# Designing an antibody against a Streptomyces NTF2 family protein

The target is a nuclear transport factor 2 family protein from an unclassified Streptomyces: MEEPNRSLIGAFWASYATGNLSALRDDVLAADAVWHMPGRHPLSGTYRGTAAICGFLRELGTHDFRAEVLFAGADDRHVVELHDCTSGDGDLAMTWVLVFRIEHGRIAGIRHYPADAHAADTYFRNR

The starting antibody Fv, numbered sequentially along each chain: VH: QVQLQQSGPELVKPGASVKISCKASGYTDIRLVISWVKQRPGEGPEWIGRIYPNFGITSSTGKFKDKATLTADKSSNTAYIHLSSLTSEDSAVYFCARDDNIKGLDYWGQGTTLTVSS VL: DIQMTQSPASLSASVGEAVTITCRLSENVRKWLAWYQQKQGKSPQLLVYRASDLEEGVPSRFSGSGSGTQFSLKINSLQPEDFGTYYCQHSSRQGATFGGGTKLEIK

In silico complex, binder last:
């Protein structure tokens, strides 16, 4: 259970990294998946359904974030990842935690936990 | 530390196909990414594509779309490049390298020399 | 496709001298530019990533700089082991591109 869930998240990142948004929609995300980006900035909010999530991921991709995965853990319903992230322009650098909720072999929910929410708000508002 | 061991040199006839392997050891991260690079004698490196071995997901340049197919066997932590319809233009050293989204190609295999001759 | 132009194509210098190699790109790649050294018959080796960060084990006489469309690699106080060919490289989700190379010969 934990290994299949980590493999699913790996497939998510590989599909995202290669721009294969149809694979995300069709094979990785649940049809009613919910993605939550906290904060008070233009990309913050709750994205419901695969179309909204793929739209959010396209916008997030314009910032060209690059990450090192410092830790990943899973149980039968969750994957938790700690990332050391840098924006493409280098103006935002911090750790992020992402929590993925897994149902029926698909990602049903994602929530971001930025280490510095104020820095994230400032970065996204000025972009 | 990551070590990438490639299969040995290949001498093949035009029109044949060949499969070059790249075995990763000393590294167990499920997110391993392997890039393949072609270098003809006297020329600079040319990126072919990359594969996520544990997921079989690939991307490559259009130039190599019909020439190269990237595959992997995750049970053996091995990536492969399949080269088809070989011509003398395919004679080169082929490298695999770990592809890191921050550092770039930080660990390289030793290279595999492919010679296509009639 | 991103175009990358390295200059000079070749360069001769004496041990102890400083040299600078330049890479220009057709697109703004921000800081995502790496430098590699390749000795004849060997695999390329990463020297600098993210424009200016030295890879572990690389001597401090190497330094990278630049952003956007123009980047430089500087080698201070050249040593005999520094001869070889140097390549810049940019990588993104769409793929990777190498520069044409700069051959550094020690006098």

Nothing here is measured in a lab; every structure and every effect on binding is a computed prediction.

## The first loops and their neighbors

Heavy R31 forms a salt bridge with target E81, while light K31 only grazes target G88. Does heavy R31L/light K31L improve or worsen binding? The prediction is that it improves it, and this mutant becomes the reference.

Heavy L31 gives up the salt bridge to lie against target G10 and W13. Light L31 meets target D89 and makes a backbone-to-backbone hydrogen bond with G88. Nonpolar contact and a closer fit to that loop probably outweigh the lost charge pair, though neither replacement can take the credit alone.

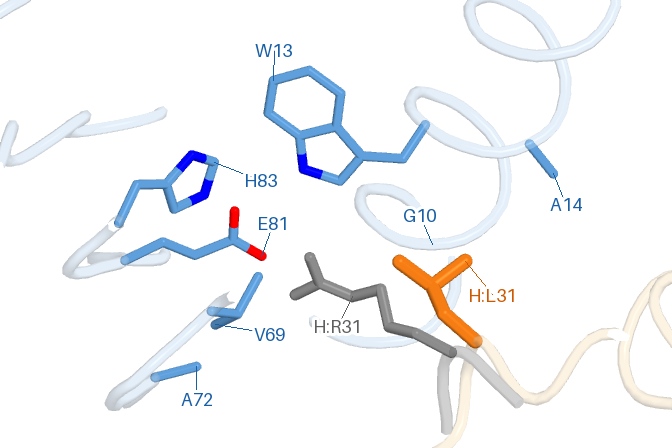
Heavy R31L near target G10, W13 and E81, with the old side chain gray, the new one orange and target residues blue. Each close-up shows one of several predicted models, with close polar atoms joined by dashes; the description keeps to bonds found in a majority of the models.

Heavy I102 rests on target R66, A67 and E68, and light L31 now engages G88 and D89. Say we engineer in heavy I102A/light L31F: gain, loss or no real change? A large predicted loss.

The alanine has no lasting contact. The phenylalanine reaches target T86, D89 and G90, but the backbone bond to G88 disappears, as do light W32's bonds to target D64. Either replacement could be responsible.

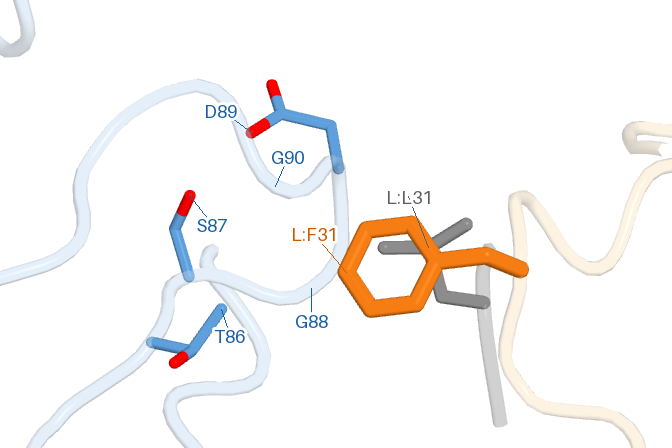
Light L31F beside the target stretch from T86 to G90.

Heavy I30 leans on target S7, and light S92 brushes target R66. How would the affinity of heavy I30V/light S92K compare? It is predicted to be lower than the reference's.

The valine only skims target R6, S7 and G10, and the lysine finds no stable partner. The shorter side chain may fit the helix less well, or the added positive charge may be unwelcome near R66.

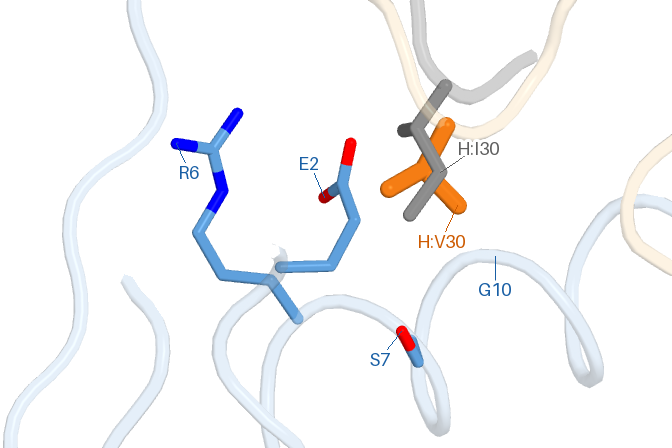
Heavy I30V near target R6, S7 and G10.

## CDR-H2 and the third loops

Heavy F55 covers target S7, G10 and A11. Heavy N101 hydrogen-bonds to target R66 through its own backbone, and also to the backbone of A67. Would heavy F55W/N101D be a gain or a loss? A loss, in the model.

The tryptophan covers the same residues and the aspartate keeps both bonds, so the contacts offer little explanation.

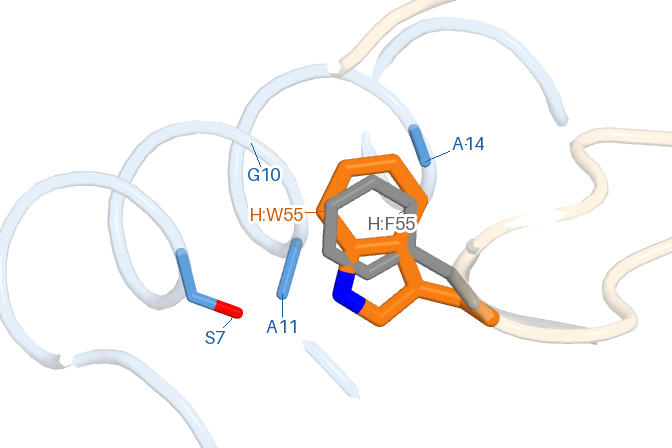
Heavy F55W over target S7, G10, A11 and A14.

Light H90 has only slight contact with target R66, while light S91 bonds to it through its backbone. What is the likely effect of light H90E/S91Q? Likely no real change in predicted binding, so the reference stays.

The glutamate makes no steady contact, and the glutamine keeps the backbone bond, which needs no particular side chain. Light R93 shifts to a salt bridge with target D64, but also nears the like charge of R66, so these effects may cancel.

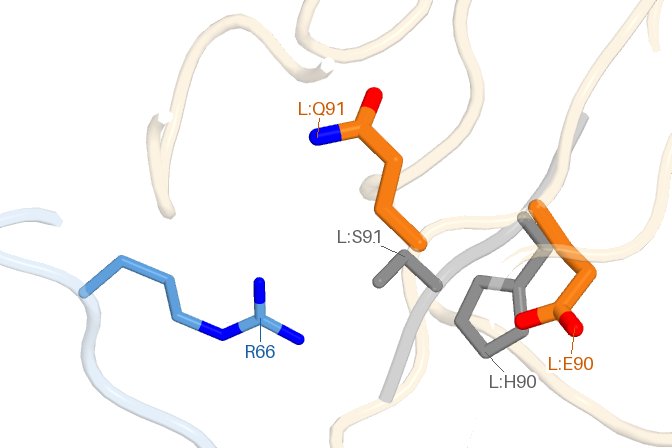
Light S91Q and H90E beside target R66.

Heavy Y52 sits on target A14 and T18, and light L31 holds its backbone bond to G88. What does heavy Y52R/light L31F do to binding? Predicted binding becomes much weaker.

The antibody adopts a different pose, with the arginine forming salt bridges to target E68 and D84, and the phenylalanine lacking the G88 bond. New salt bridges need not mean a better interface. Light L31F has now appeared in two large losses, but always with another replacement.

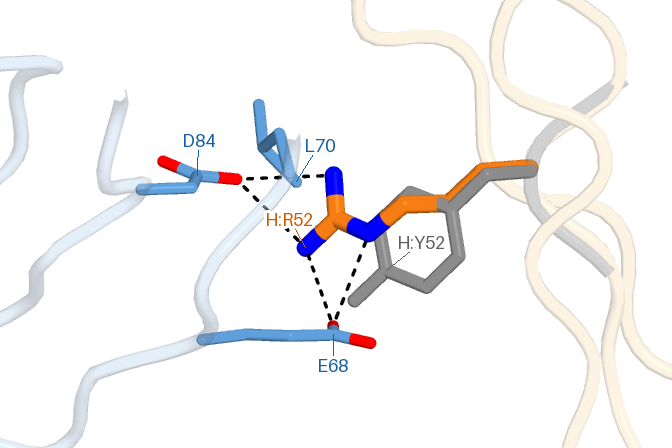
Heavy Y52R with target E68, L70 and D84, the old binder laid onto the new pose.

Does heavy Y52F, which removes just the hydroxyl from the ring over target A14 and T18, improve or worsen binding? Neither; it looks neutral in the prediction and is not kept.

The phenylalanine retains both contacts and adds target A17, suggesting that the ring does the work on this patch of small side chains.

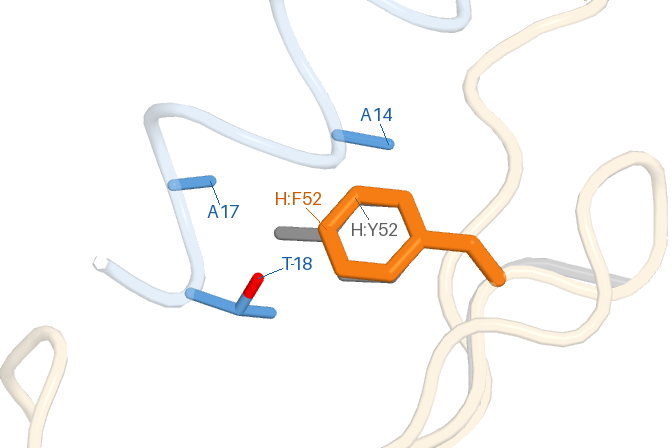
Heavy Y52F against target A14, A17 and T18.

## Around target R66 and the first helix

Light W32 touches target D64, R66, T86 and G88, and hydrogen-bonds to both the side chain and backbone of D64. Say we make light W32F: gain, loss or no real change? A large computed loss.

The phenylalanine keeps only R66 and G88. It is smaller and lacks tryptophan's ring NH, so both reach and hydrogen bonding probably matter here.

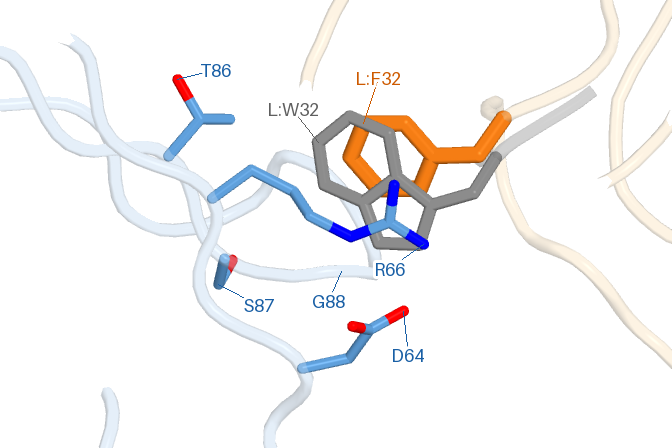
Light W32F among target D64, R66, T86 and G88.

Heavy N101 bonds to target R66 and the backbone of A67. How would affinity compare with heavy N101I alone? The model puts it below the reference.

The isoleucine keeps the main-chain bond to R66 and rests against that residue, but has no polar group to offer A67. Losing that bond is a plausible cost, although the earlier aspartate mutant, paired with heavy F55W, kept it and still fell short.

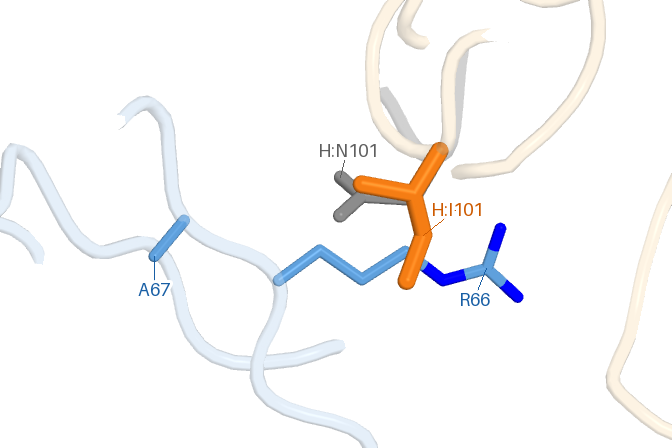
Heavy N101I next to target R66 and A67.

Light R93 lies along target A17, T18 and G19. Would light R93F be a gain or a loss? A predicted loss.

The phenylalanine touches only A17. A rigid ring may follow the end of this helix less well than a long, flexible, charged side chain.

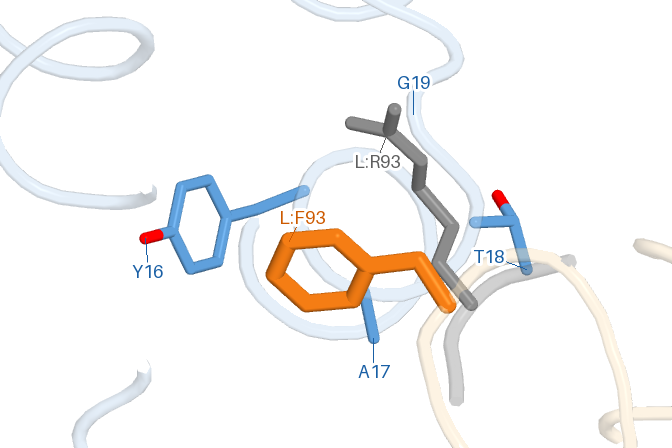
Light R93F near target Y16, A17, T18 and G19.

Heavy I30 and F55 both meet target S7, with F55 also covering G10 and A11. What is the likely effect of heavy I30L/F55M? Likely a large drop in modelled binding.

The leucine merely brushes target V69, and the methionine retains only A11. Light W32 also loses its bond to the backbone of target D64. Together, the replacements seem to loosen the hold on the helix and disturb the wider fit.

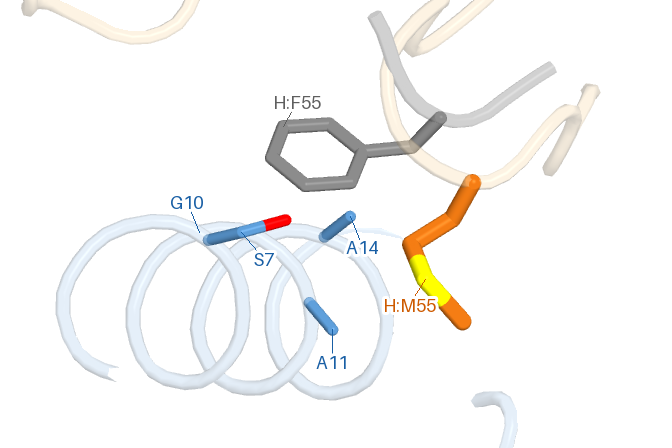
Heavy F55M over target S7, G10, A11 and A14.

Heavy N54 has no lasting target contact, while light R93 runs along target A17 to G19. What consequence does heavy N54H/light R93K have? Essentially none; predicted binding is about the same, and the reference stands.

The histidine just reaches target S7, and the lysine settles on Y16 and A17. Lysine preserves arginine's flexibility and charge, which may be why it is tolerated.

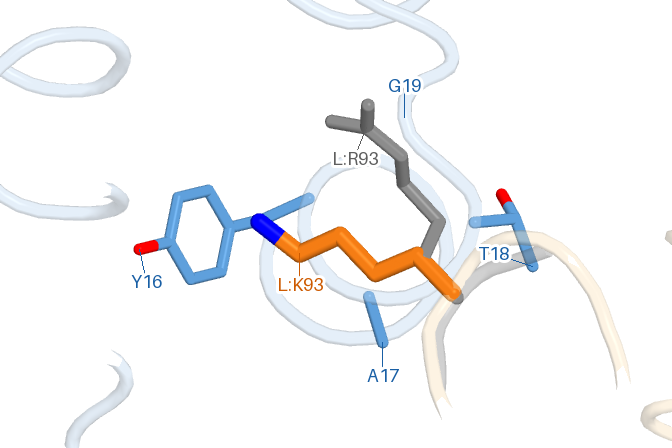
Light R93K near target Y16, A17, T18 and G19.

## The second loops, with CDR-H3 and CDR-L3

Light R50 hydrogen-bonds to target T86. Does light R50L improve or worsen binding? It greatly worsens the prediction.

The model can no longer place the antibody reliably, so there are no new contacts to read. Leucine cannot make the T86 bond, and the lost positive charge may also matter beside this acidic part of the target.

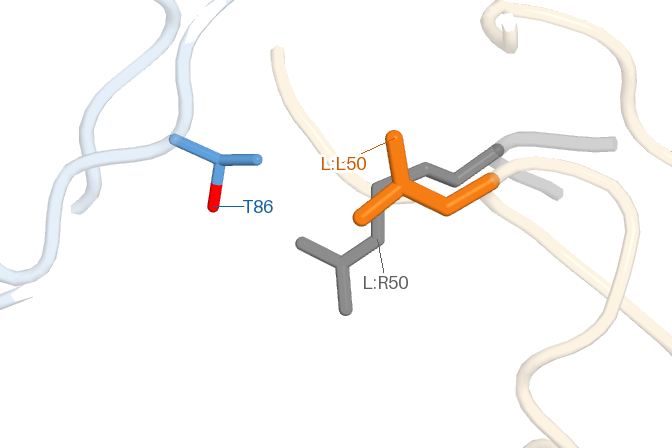
Light R50L beside target T86.

Heavy I102 spans target R66, A67 and E68. Say we swap in its isomer with heavy I102L: gain, loss or no real change? No real change is predicted, and the isoleucine stays.

The leucine keeps only the R66 contact, suggesting that nonpolar bulk against that residue matters more than exact shape.

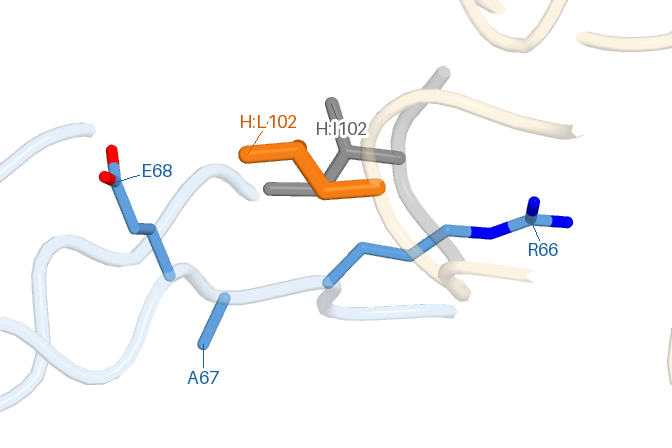
Heavy I102L along target R66, A67 and E68.

Heavy Y52 covers target A14 and T18, and light R93 lies along A17 to G19. How would the affinity of heavy Y52D/light R93I compare? It is predicted to be far lower than the reference's.

No dependable binding arrangement emerges. Aspartate would put a charge on a largely nonpolar patch, and isoleucine lacks arginine's reach and charge, but their effects cannot be separated.

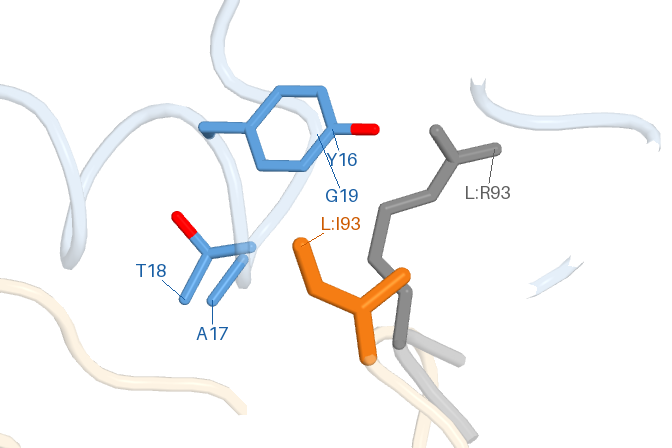
Light R93I near target Y16 to G19, the variant laid onto the earlier design's pose.

Heavy F55 rests on target S7, G10 and A11, and heavy I102 on R66 to E68. Would heavy F55Y/I102R be a gain or a loss? A large loss, by the prediction.

The arginine gains a salt bridge and a hydrogen bond with target D84. However, the tyrosine loses A11, heavy I30 leaves target S7, and heavy Y52 and I57 both leave T18. The new polar contacts apparently cannot make up for poorer coverage of the helix.

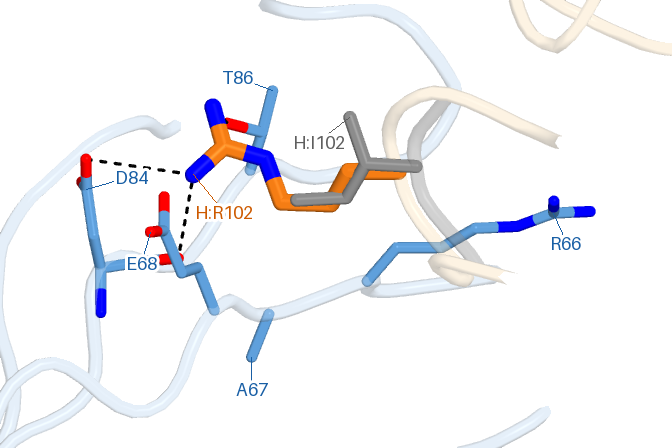
Heavy I102R near target R66, A67, E68 and D84.

Heavy I57 touches target A14 and T18. What is the likely effect of heavy I57M? Likely a gain in predicted binding, and this mutant becomes the reference.

The methionine keeps both contacts and adds target S15, while light R93 moves from target T18 and G19 toward Y16. A longer, unbranched side chain probably follows the helix surface more closely.

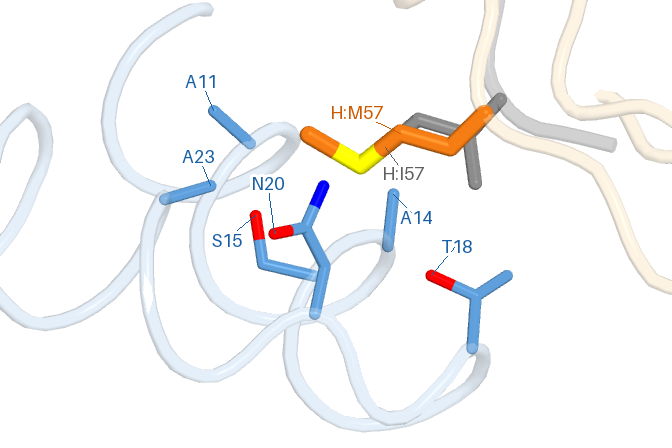
Heavy I57M against target A14, S15 and T18.

## What the target wants from a binder

The best design carries heavy R31L/I57M and light K31L, and is predicted to bind far better than the start, with a confidently modelled interface: VH: QVQLQQSGPELVKPGASVKISCKASGYTDILLVISWVKQRPGEGPEWIGRIYPNFGMTSSTGKFKDKATLTADKSSNTAYIHLSSLTSEDSAVYFCARDDNIKGLDYWGQGTTLTVSS VL: DIQMTQSPASLSASVGEAVTITCRLSENVRLWLAWYQQKQGKSPQLLVYRASDLEEGVPSRFSGSGSGTQFSLKINSLQPEDFGTYYCQHSSRQGATFGGGTKLEIK

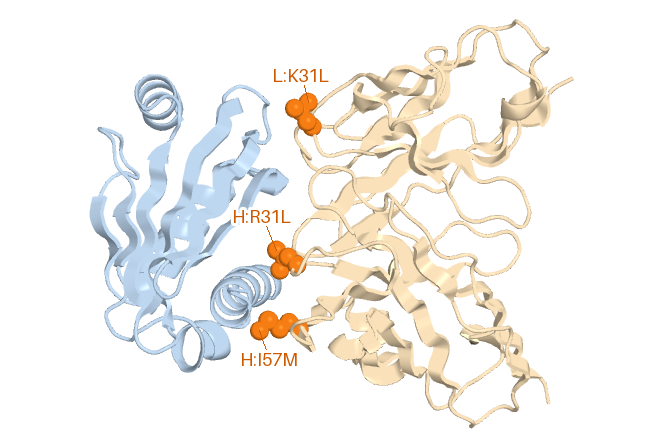
The whole final complex, with the target pale blue, the binder pale orange and side chains that differ from the start as orange spheres.

On the target helix from S7 to T18, the predictions favor close nonpolar cover: isoleucine at heavy 30, leucine at 31, tyrosine or phenylalanine at 52, phenylalanine at 55 and methionine at 57. The evidence for heavy 30, 31 and 55 comes only from paired replacements. At the helix's end, light 93 does best with a flexible, positive side chain.

Around target D64 to A67 and T86 to G88, they favor hydrogen bonds backed by packing. Light W32, light R50 and heavy N101 each suffer when replaced alone. Isoleucine or leucine suits heavy 102, and light L31 and S91 contribute backbone bonds.

The predictions argue against shrinking light W32, making light 50, light 93 or heavy 101 nonpolar, and, less directly, charging heavy 52 or putting phenylalanine at light 31. Above all, they give no reason to trade a snug fit on the helix for a salt bridge.